The target is a methyltransferase domain-containing protein from Actinomycetota, possibly a single domain of it.

Target sequence: MTDTAALPPRVLLERWDAQQTAYVAHRELRFQSMLDILRLGLRESFHVLDLACGPGSLSDRILRAFPQARVTAVDYDPVLLRLAGDVLAEYGDRATVVDTDLVRADWAEPLAGERIDAVVSSTALHWLSPSQLLRLYTALADLLPPGAVFLNADHLRYGPGNETLSALSDRHDAEVQRTAFGAGADTWDAWYELAVAQPGMPLLAAERERRFADRPPQPLAPLHFHLSALRTAGFAEVGTVWQYLDDYVVFARR

Starting binder sequence: MDELERELQELLEIFLEWPYDYYFDNPEHHGSEEERLEEFDEQIEEFVEELEEVYEKRRRRRRR

Backbone model:
Amino acid sequence: MTDTAALPPRVLLERWDAQQTAYVAHRELRFQSMLDILRLGLRESFHVLDLACGPGSLSDRILRAFPQARVTAVDYDPVLLRLAGDVLAEYGDRATVVDTDLVRADWAEPLAGERIDAVVSSTALHWLSPSQLLRLYTALADLLPPGAVFLNADHLRYGPGNETLSALSDRHDAEVQRTAFGAGADTWDAWYELAVAQPGMPLLAAERERRFADRPPQPLAPLHFHLSALRTAGFAEVGTVWQYLDDYVVFARR
Amino acid sequence: MDELERELQELLEIFLEWPYDYYFDNPEHHGSEEERLEEFDEQIEEFVEELEEVYEKRRRRRRR
């Protein structure tokens, strides 16, 4: 028997958000710190690039908080792109979803001619290798006009010599996961099983497997690597605007 | 040494120390020692190439 009951896209996004609380303590506060920077630092009408937008969680929050903002949301996972497209459709011309691979040298070609005032990313850039990160940051520095901002919310590894902090972070992560999964949050695999069971998804799931077949895990970069790489890429100001253990929002300004 | 060269040197030093632990002091990395060394060498080569591209790009921009 096939599952013929389709879930509304927003229900599937809500389950994604619930699942993500297993991996990001205080996820809504982390998002709010990013929204605060956009509010304080930009005009009312602005264009944000959401890098590796996933199912559109951060894009959705930006579009709700800023009625005059426009978001271009990019990702490479065709299952997540389909959900992002469905969720963000209510925003009409203020939301554009783009299928592009951040690891390719030409990843930004679909954005040619666009003025971008801010770049955001959440829980995604840790998938990139150190060389891919530096290449991405260099491309962003070229793409962005002076004064534009970059915000990256992610888990950043404590560097060598911080073994106590690393151990505390690991224990905290285990506690957060126990709480979230004990309360019924989907596991990563369970959420994808649910998503790929939806109408129209089997072909996208097969494409996802092809796209990611040769994407090995990458070393998690520490905060200092990200700050140094952004400065080396040409950002004039770098720092952090939020931290909870090894979870950060990194800030850079062109 | 100019500021750009200091930035590149600092970044390279951070890169060389941090991923080493991932490849050689990580119980979840399952490859042989030879395989892990090869992977680390590949990461070094890729990163150095990217550093050289960044240096040339920023040097040209500074000269203009």
């Amino acid at each position: 028997m096939t599952d013929t009951a389709a879930l509304p896209p927003r229900v599937l996004l809500e389950r994604w958000d619930a699942q993500q609380t297993a991996y990001v303590a205080h996820r809504e506060l982390r998002f709010q710190s990013m929204l605060d920077i956009l509010r304080l630092g930009l005009r009312e009408s602005f264009h944000v690039l959401d890098l590796a937008c996933g199912p559109g969680s951060l894009s959705d929050r930006i579009l709700r908080a800023f009625p005059q903002a426009r978001v271009t949301a990019v990702d490479y996972d065709p299952v997540l792109l389909r959900l992002a497209g469905d969720v963000l459709a209510e925003y009409g011309d203020r939301a554009t979803v783009v299928d592009t691979d951040l690891v390719r040298a030409d990843w930004a070609e679909p954005l040619a001619g666009e003025r971008i005032d801010a770049v955001v990313s959440s829980t995604a850039l840790h998938w990139l290798s150190p060389s891919q990160l530096l290449r991405l940051y260099t491309a962003l520095a070229d793409l962005l006009p002076p004064g534009a901002v970059f915000l990256n919310a992610d888990h950043l590894r404590y560097g060598p010599g911080n073994e106590t902090l690393s151990a505390l972070s690991d224990r905290h992560d285990a506690e957060v996961q126990r709480t979230a999964f004990g309360a019924g949050a989907d596991t990563w695999d369970a959420w994808y099983e649910l998503a790929v069971a939806q109408p129209g998804m089997p072909l996208l799931a097969a494409e996802r497997e092809r796209r990611f077949a040769d994407r090995p895990p990458q070393p998690l970069a520490p905060l200092h690597f990200h700050l140094s790489a952004l400065r080396t890429a040409g950002f004039a100001e770098v720092g952090t605007v939020w931290q909870y253990l090894d979870d950060y929002v990194v800030f850079a300004r062109r | 040494m100019d500021e750009l060269e200091r930035e590149l040197q600092e970044l390279l030093e951070i890169f060389l120390e941090w991923p080493y632990d991932y490849y050689f002091d990580n119980p979840e990395h399952h490859g042989s020692e030879e395989e892990r060394l090869e992977e680390f060498d590949e990461q070094i080569e890729e990163f150095v190439e990217e550093l050289e591209e960044v240096y040339e790009k920023r040097r040209r921009r500074r000269r203009r």

All structures and binding effects here are model predictions, not experimental findings.

## Variant 1: Y22→F/Y23→N/F47→Y

In the binder's first helix, Y22 rested on target P219 and Y23 grazed it. F47, in the second helix, packed against target P130, S131, L134 and F225. With the starting design as the reference, predicted affinity fell sharply after Y22→F/Y23→N/F47→Y.

The binder could no longer be placed reliably. An added hydroxyl may have suited the largely nonpolar site around F47 poorly, but any of the substitutions could have contributed.

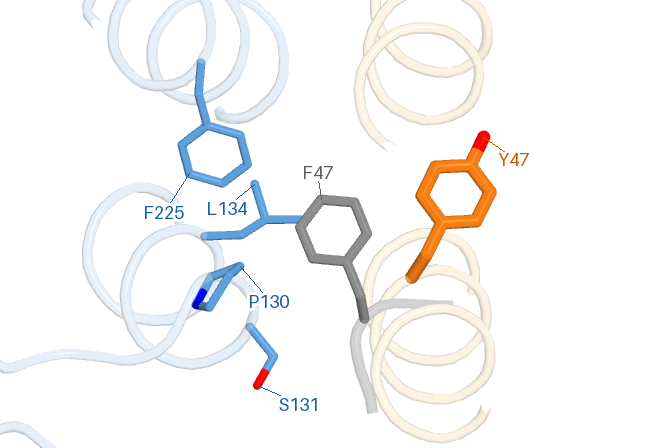
F47→Y laid onto the earlier design's pose, with the old side chain in gray, the new one in orange and target P130, S131, L134 and F225 in blue. Only one of the repeated predictions is pictured each time, with dashes for its possible hydrogen bonds; the discussion ignores those that don't recur across predictions.

## Variant 2: Y23→V

Binder Y23 made only glancing contact with target P219. Introducing Y23→V left predicted affinity about the same. Valine had no lasting contact with the target, suggesting that the tyrosine ring had added little. The reference stayed unchanged.

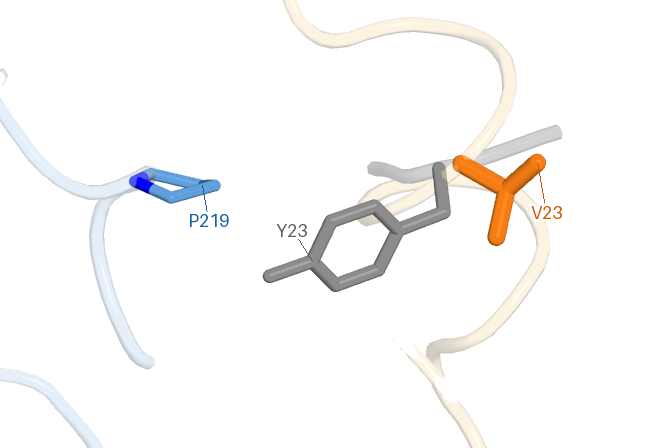
Y23→V beside target P219.

## Variant 3: F47→I

This substitution changed only the binder phenylalanine lying against target P130, S131, L134 and F225. Against the reference, F47→I lost heavily on predicted affinity, and no convincing bound arrangement emerged.

Being hydrophobic was evidently not enough. Isoleucine branches close to the backbone, which may have fitted this site or the helix poorly.

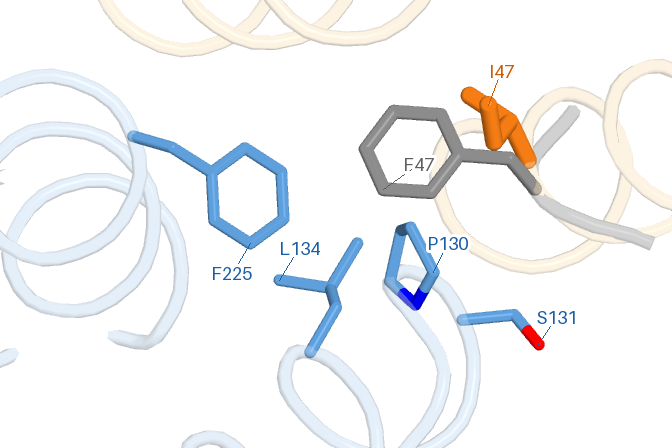
F47→I laid onto the earlier design's pose, with target P130, S131, L134 and F225.

## Variant 4: E10→D/N26→S/F47→E

Binder E10 brushed target S228, N26 sat in the connecting loop without a consistent contact, and F47 covered the patch around target L134 and F225. Modelled affinity dropped steeply following E10→D/N26→S/F47→E.

The docking was again uncertain. A carboxylate on a nonpolar patch was the likeliest culprit, although this variant did not isolate it.

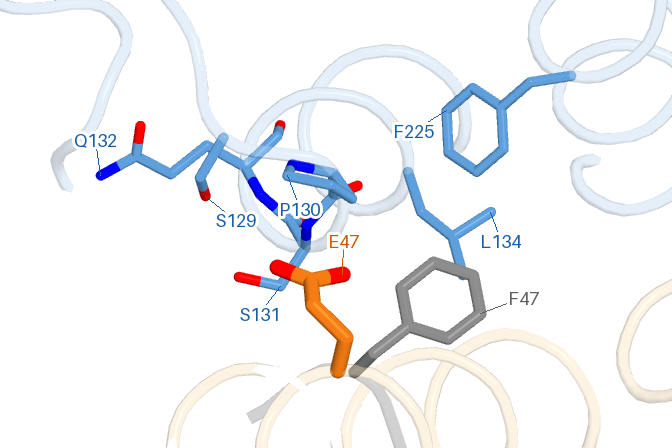
F47→E laid onto the earlier design's pose, with target S129, P130, S131, Q132, L134 and F225.

## Variant 5: E46→D

Binder E46, in the second helix, lightly touched target S131. Introducing E46→D raised predicted affinity, and this variant became the reference.

Aspartate kept the charge and the faint contact, while binder Q43 gained packing against target P219. The shorter side chain may have let its neighbors settle differently, but the contacts gave no firm explanation.

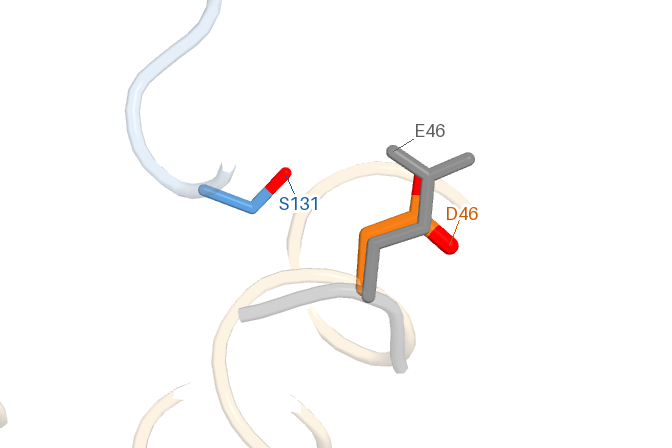
E46→D beside target S131.

## Variant 6: E10→R/Q43→S/K57→P

Binder E10 skimmed target S228, and Q43 hydrogen-bonded to target Q218 and packed on P219. Binder K57 lay against target T138 and formed a salt bridge with D142. The E10→R/Q43→S/K57→P variant lost to the reference by a wide margin in predicted affinity.

R10 still only skimmed S228, S43 just reached target S131, and P57 lost its hold on the target. New backbone hydrogen bonds, from binder F47 to target S131 and from binder R58 to target A233, did not compensate. The lost polar contacts and a helix-disrupting proline were all plausible causes.

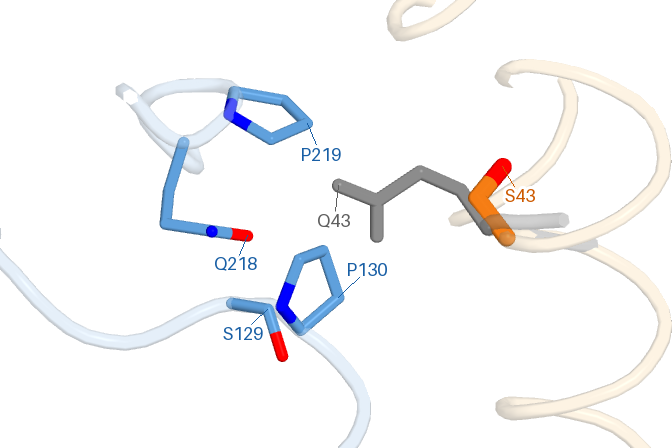
Q43→S with target S129, P130, Q218 and P219.

## Variant 7: E42→R

Binder E42, in the second helix, had no regular partner on the target. Predicted affinity was maintained following E42→R. Arginine found no partner either, which probably explained why reversing the charge mattered so little. The substitution was not kept.

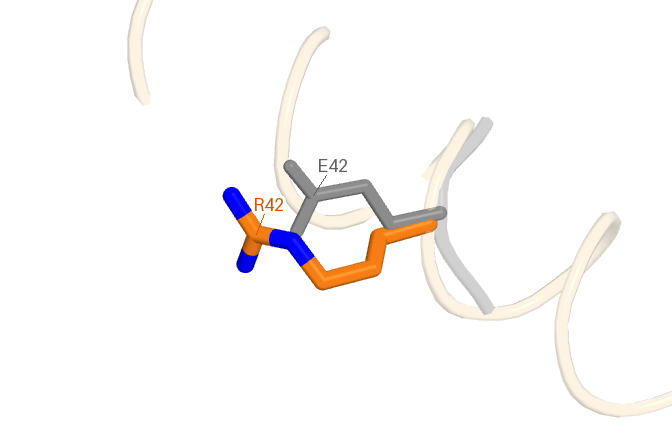
E42→R, with no target residue close enough to be drawn.

## Variant 8: F47→E

Here glutamate alone replaced the binder ring that packed on target P130, S131, L134 and F225. Introducing F47→E greatly lowered predicted affinity and left the binder without a dependable position.

This substitution was therefore damaging by itself. Burying a carboxylate costs it favorable interactions with water, and this patch probably offered little in return.

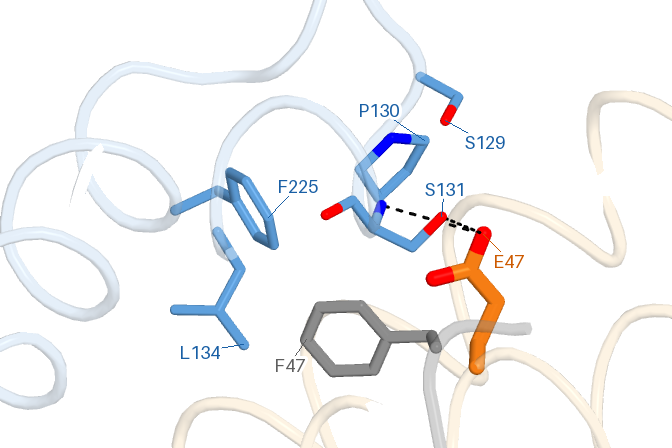
F47→E with target S129, P130, S131, L134 and F225.

## Variant 9: E50→Y

Binder E50 packed against target L134 and R135 and formed a salt bridge with the arginine. Against the reference, E50→Y lost badly on computed affinity.

Tyrosine packed on the same residues but could not supply the salt bridge. Binder Q43 also came away from target P219, while F47 gained a backbone hydrogen bond to target S131. The result suggested that a negative charge served better than an aromatic ring opposite R135.

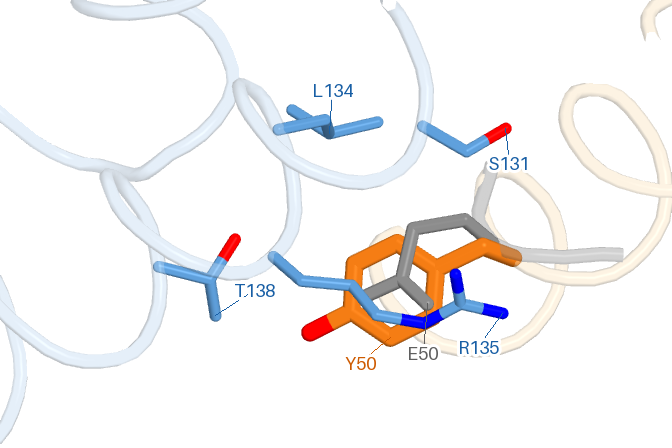
E50→Y with target S131, L134, R135 and T138.

## Variant 10: E7→L/L12→Y/L51→M

In the binder's first helix, E7 loosely touched target S228, R231 and T232, and L12 had no stable target contact. L51, in the second helix, grazed target L134. Predicted affinity increased following E7→L/L12→Y/L51→M, and all three substitutions entered the reference.

L7 packed against R231 and T232, Y12 stayed off the target, and M51 remained marginal. Binder R61 also moved away from the like-charged target R254. Leucine covering the nonpolar parts of arginine and threonine was a reasonable explanation, but no substitution could be credited individually.

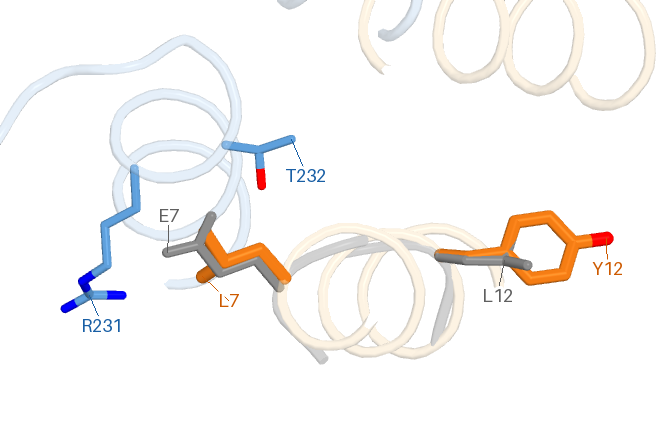
E7→L and L12→Y with target R231 and T232.

## Variant 11: W18→M

Binder W18 spread from the first helix across target P130, the loop from P219 to P222, and F225. Introducing W18→M kept predicted affinity about level, so the reference retained tryptophan.

Methionine held on to P130, A221, P222 and F225 but gave up P219 and L220. Meanwhile, binder D21 formed a salt bridge with target R157, and binder Y22 packed on target P217. These gains may have offset the smaller footprint.

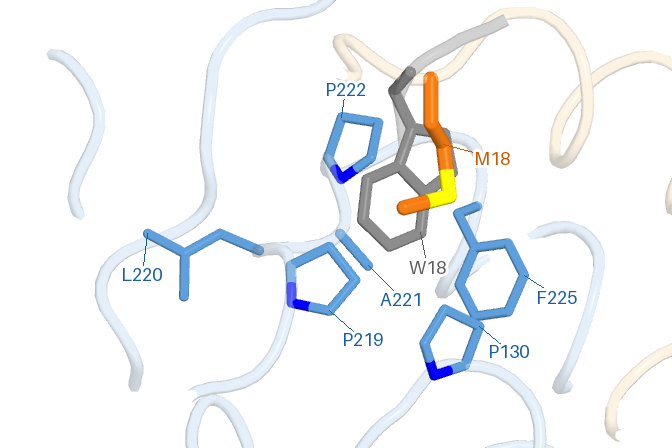
W18→M with target P130, P219, L220, A221, P222 and F225.

## Variant 12: P19→V

Binder P19 lay within the first helix and made no persistent target contact. Against the reference, P19→V won on predicted affinity and was carried forward.

Valine did not engage the target either, and binder Y22 lost its packing on target Q218, so the contacts did not explain the gain. Replacing proline restores a backbone NH, which may have steadied the helix carrying W18 and Y22.

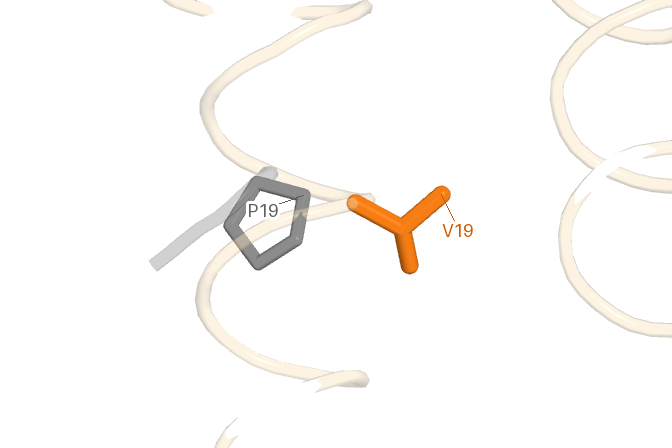
P19→V, with no target residue near enough to be drawn.

## Variant 13: E17→D

Binder E17, in the first helix, rested against target P160. Modelled affinity was essentially unchanged following E17→D. The shorter aspartate lost that contact, implying that it had contributed little. The reference kept E17.

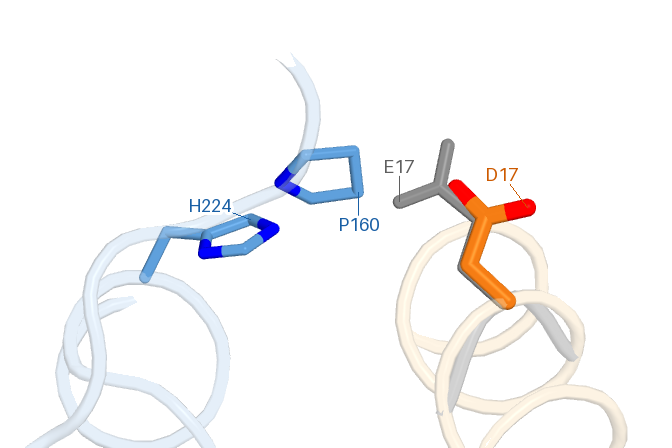
E17→D with target P160 and H224.

## Variant 14: W18→Y/E28→K/F47→A

In the current reference, binder W18 packed on target P130 and P219 and hydrogen-bonded to the P219 backbone. E28, in the binder's loop, touched target P217. Binder F47 occupied its usual patch, with a backbone hydrogen bond to target S131. Introducing W18→Y/E28→K/F47→A roughly preserved predicted affinity, and the reference stood.

Y18 covered target P130, P219 through P222, and F225. K28 only brushed target D170, and A47 only brushed S131. Binder D21 gained contact with target P160, while E50 lost its packing on S131.

The ring at position 47 was thus dispensable in this setting. Broader packing by Y18 may have compensated, or small, helix-friendly alanine may have avoided the problems of isoleucine and glutamate. The earlier substitutions in the reference could also have helped.

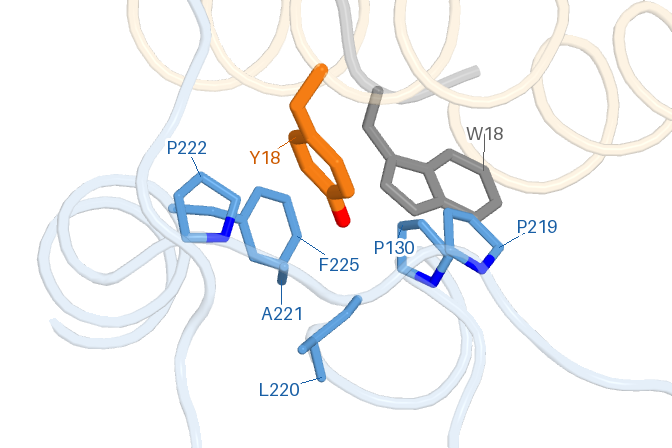
W18→Y with target P130, P219, L220, A221, P222 and F225.

## Variant 15: E52→K

Binder E52 sat in the second helix without engaging the target. The E52→K variant tied with the reference on predicted affinity and was not adopted. Lysine also stayed clear of the target, so, as at position 42, the charge appeared to matter little.

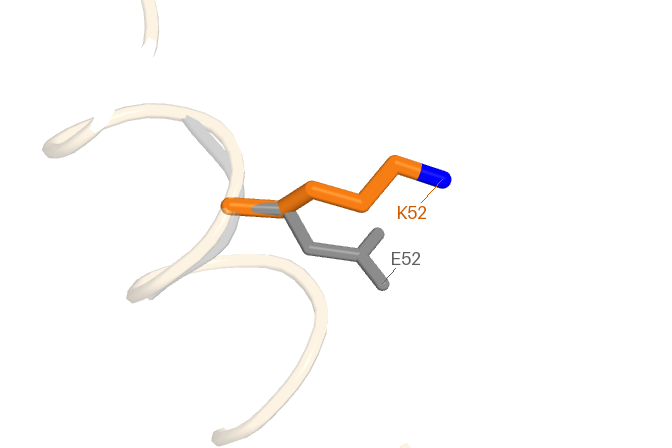
E52→K, with no target residue within drawing distance.

## Variant 16: E10→I/Y22→V/E50→D

Binder E10 grazed target S228, while Y22 packed on target P217 and P219 and hydrogen-bonded to the P217 backbone. Binder E50 lay against target S131 and R135, forming a salt bridge with the latter. Predicted affinity decreased sharply following E10→I/Y22→V/E50→D.

I10 remained peripheral, and V22 kept only P219. D50 preserved the salt bridge and added a hydrogen bond to S131. Binder L7 gained a backbone hydrogen bond to target T232, and D21 reached target P160. Losing the tyrosine's grip on P217 was the clearest visible cost, though the other substitutions could not be cleared.

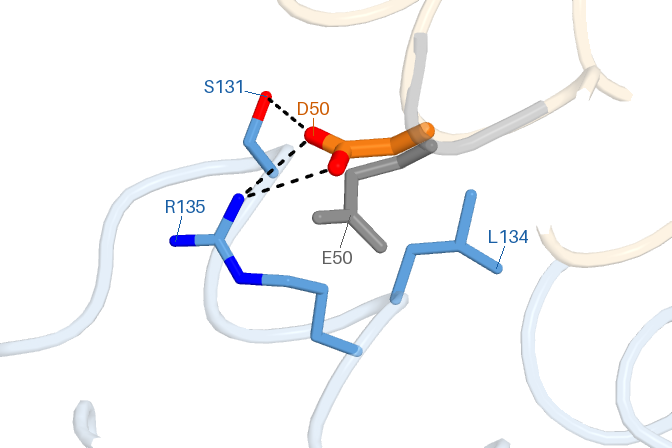
E50→D with target S131, L134 and R135.

## Variant 17: F15→W/N26→M/V54→F

Binder F15 packed on target P130, N26 lightly touched target P217, and V54 sat against target L134 and T138. Introducing F15→W/N26→M/V54→F lowered predicted affinity substantially.

W15 added contact with target F225, and M26 grazed target R157. F54 left L134 and packed on target T138, T232 and A233. Nearby, binder K57 lost T138 and its salt bridge to target D142. Binder R58 took up a salt bridge with D142 and moved its hydrogen bond from the target's T232 backbone to that of A233. The bulky F54 may have displaced this end of the helix, but it was not tested alone.

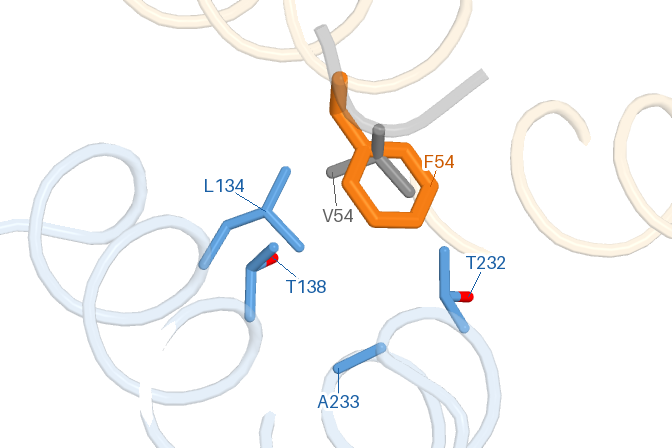
V54→F with target L134, T138, T232 and A233.

## What the target wants from a binder

The best design was variant 12, carrying E7→L/L12→Y/P19→V/E46→D/L51→M. Its interface was modelled with confidence, and its predicted affinity was far above that of the starting design.

Final binder sequence: MDELERLLQELYEIFLEWVYDYYFDNPEHHGSEEERLEEFDEQIEDFVEEMEEVYEKRRRRRRR

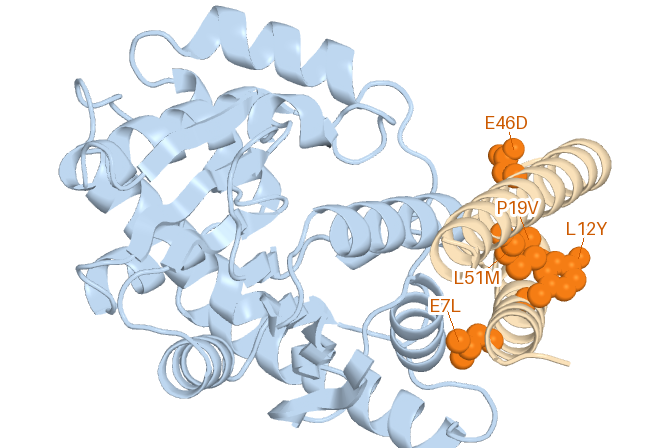
The final complex, with the target in pale blue, the binder in pale orange and side chains that differ from the start as orange spheres.

The predictions favored a nonpolar face on the binder's first helix. L7, L8, L11 and I14 lined the target helix from H224 to T232, and F15 covered target P130, although these positions were not tested individually. Binder position 18 suited a large, mostly nonpolar side chain: tryptophan, methionine or, alongside other substitutions, tyrosine. Binder Y22 offered both a ring and a hydrogen bond to the proline-rich target loop around P217 and P219.

On the binder's second helix, the predictions favored phenylalanine over isoleucine or glutamate at position 47, facing target P130, L134 and F225. Alanine was tolerated there in one combination. They also favored an acidic residue at binder position 50 opposite target R135, and aspartate over glutamate at 46. More tentatively, they supported a compact hydrophobic residue at 54 and basic residues at 57 and 61 near target D142, although R61 also lay near the like-charged target R254 in the final model.

The features to avoid, on these predictions, were a buried negative charge at binder position 47, an aromatic replacement for the acid at 50, and proline within the helices, with the clearest evidence at 19. Binder positions 17, 23, 42 and 52 accepted the substitutions tried with little predicted effect.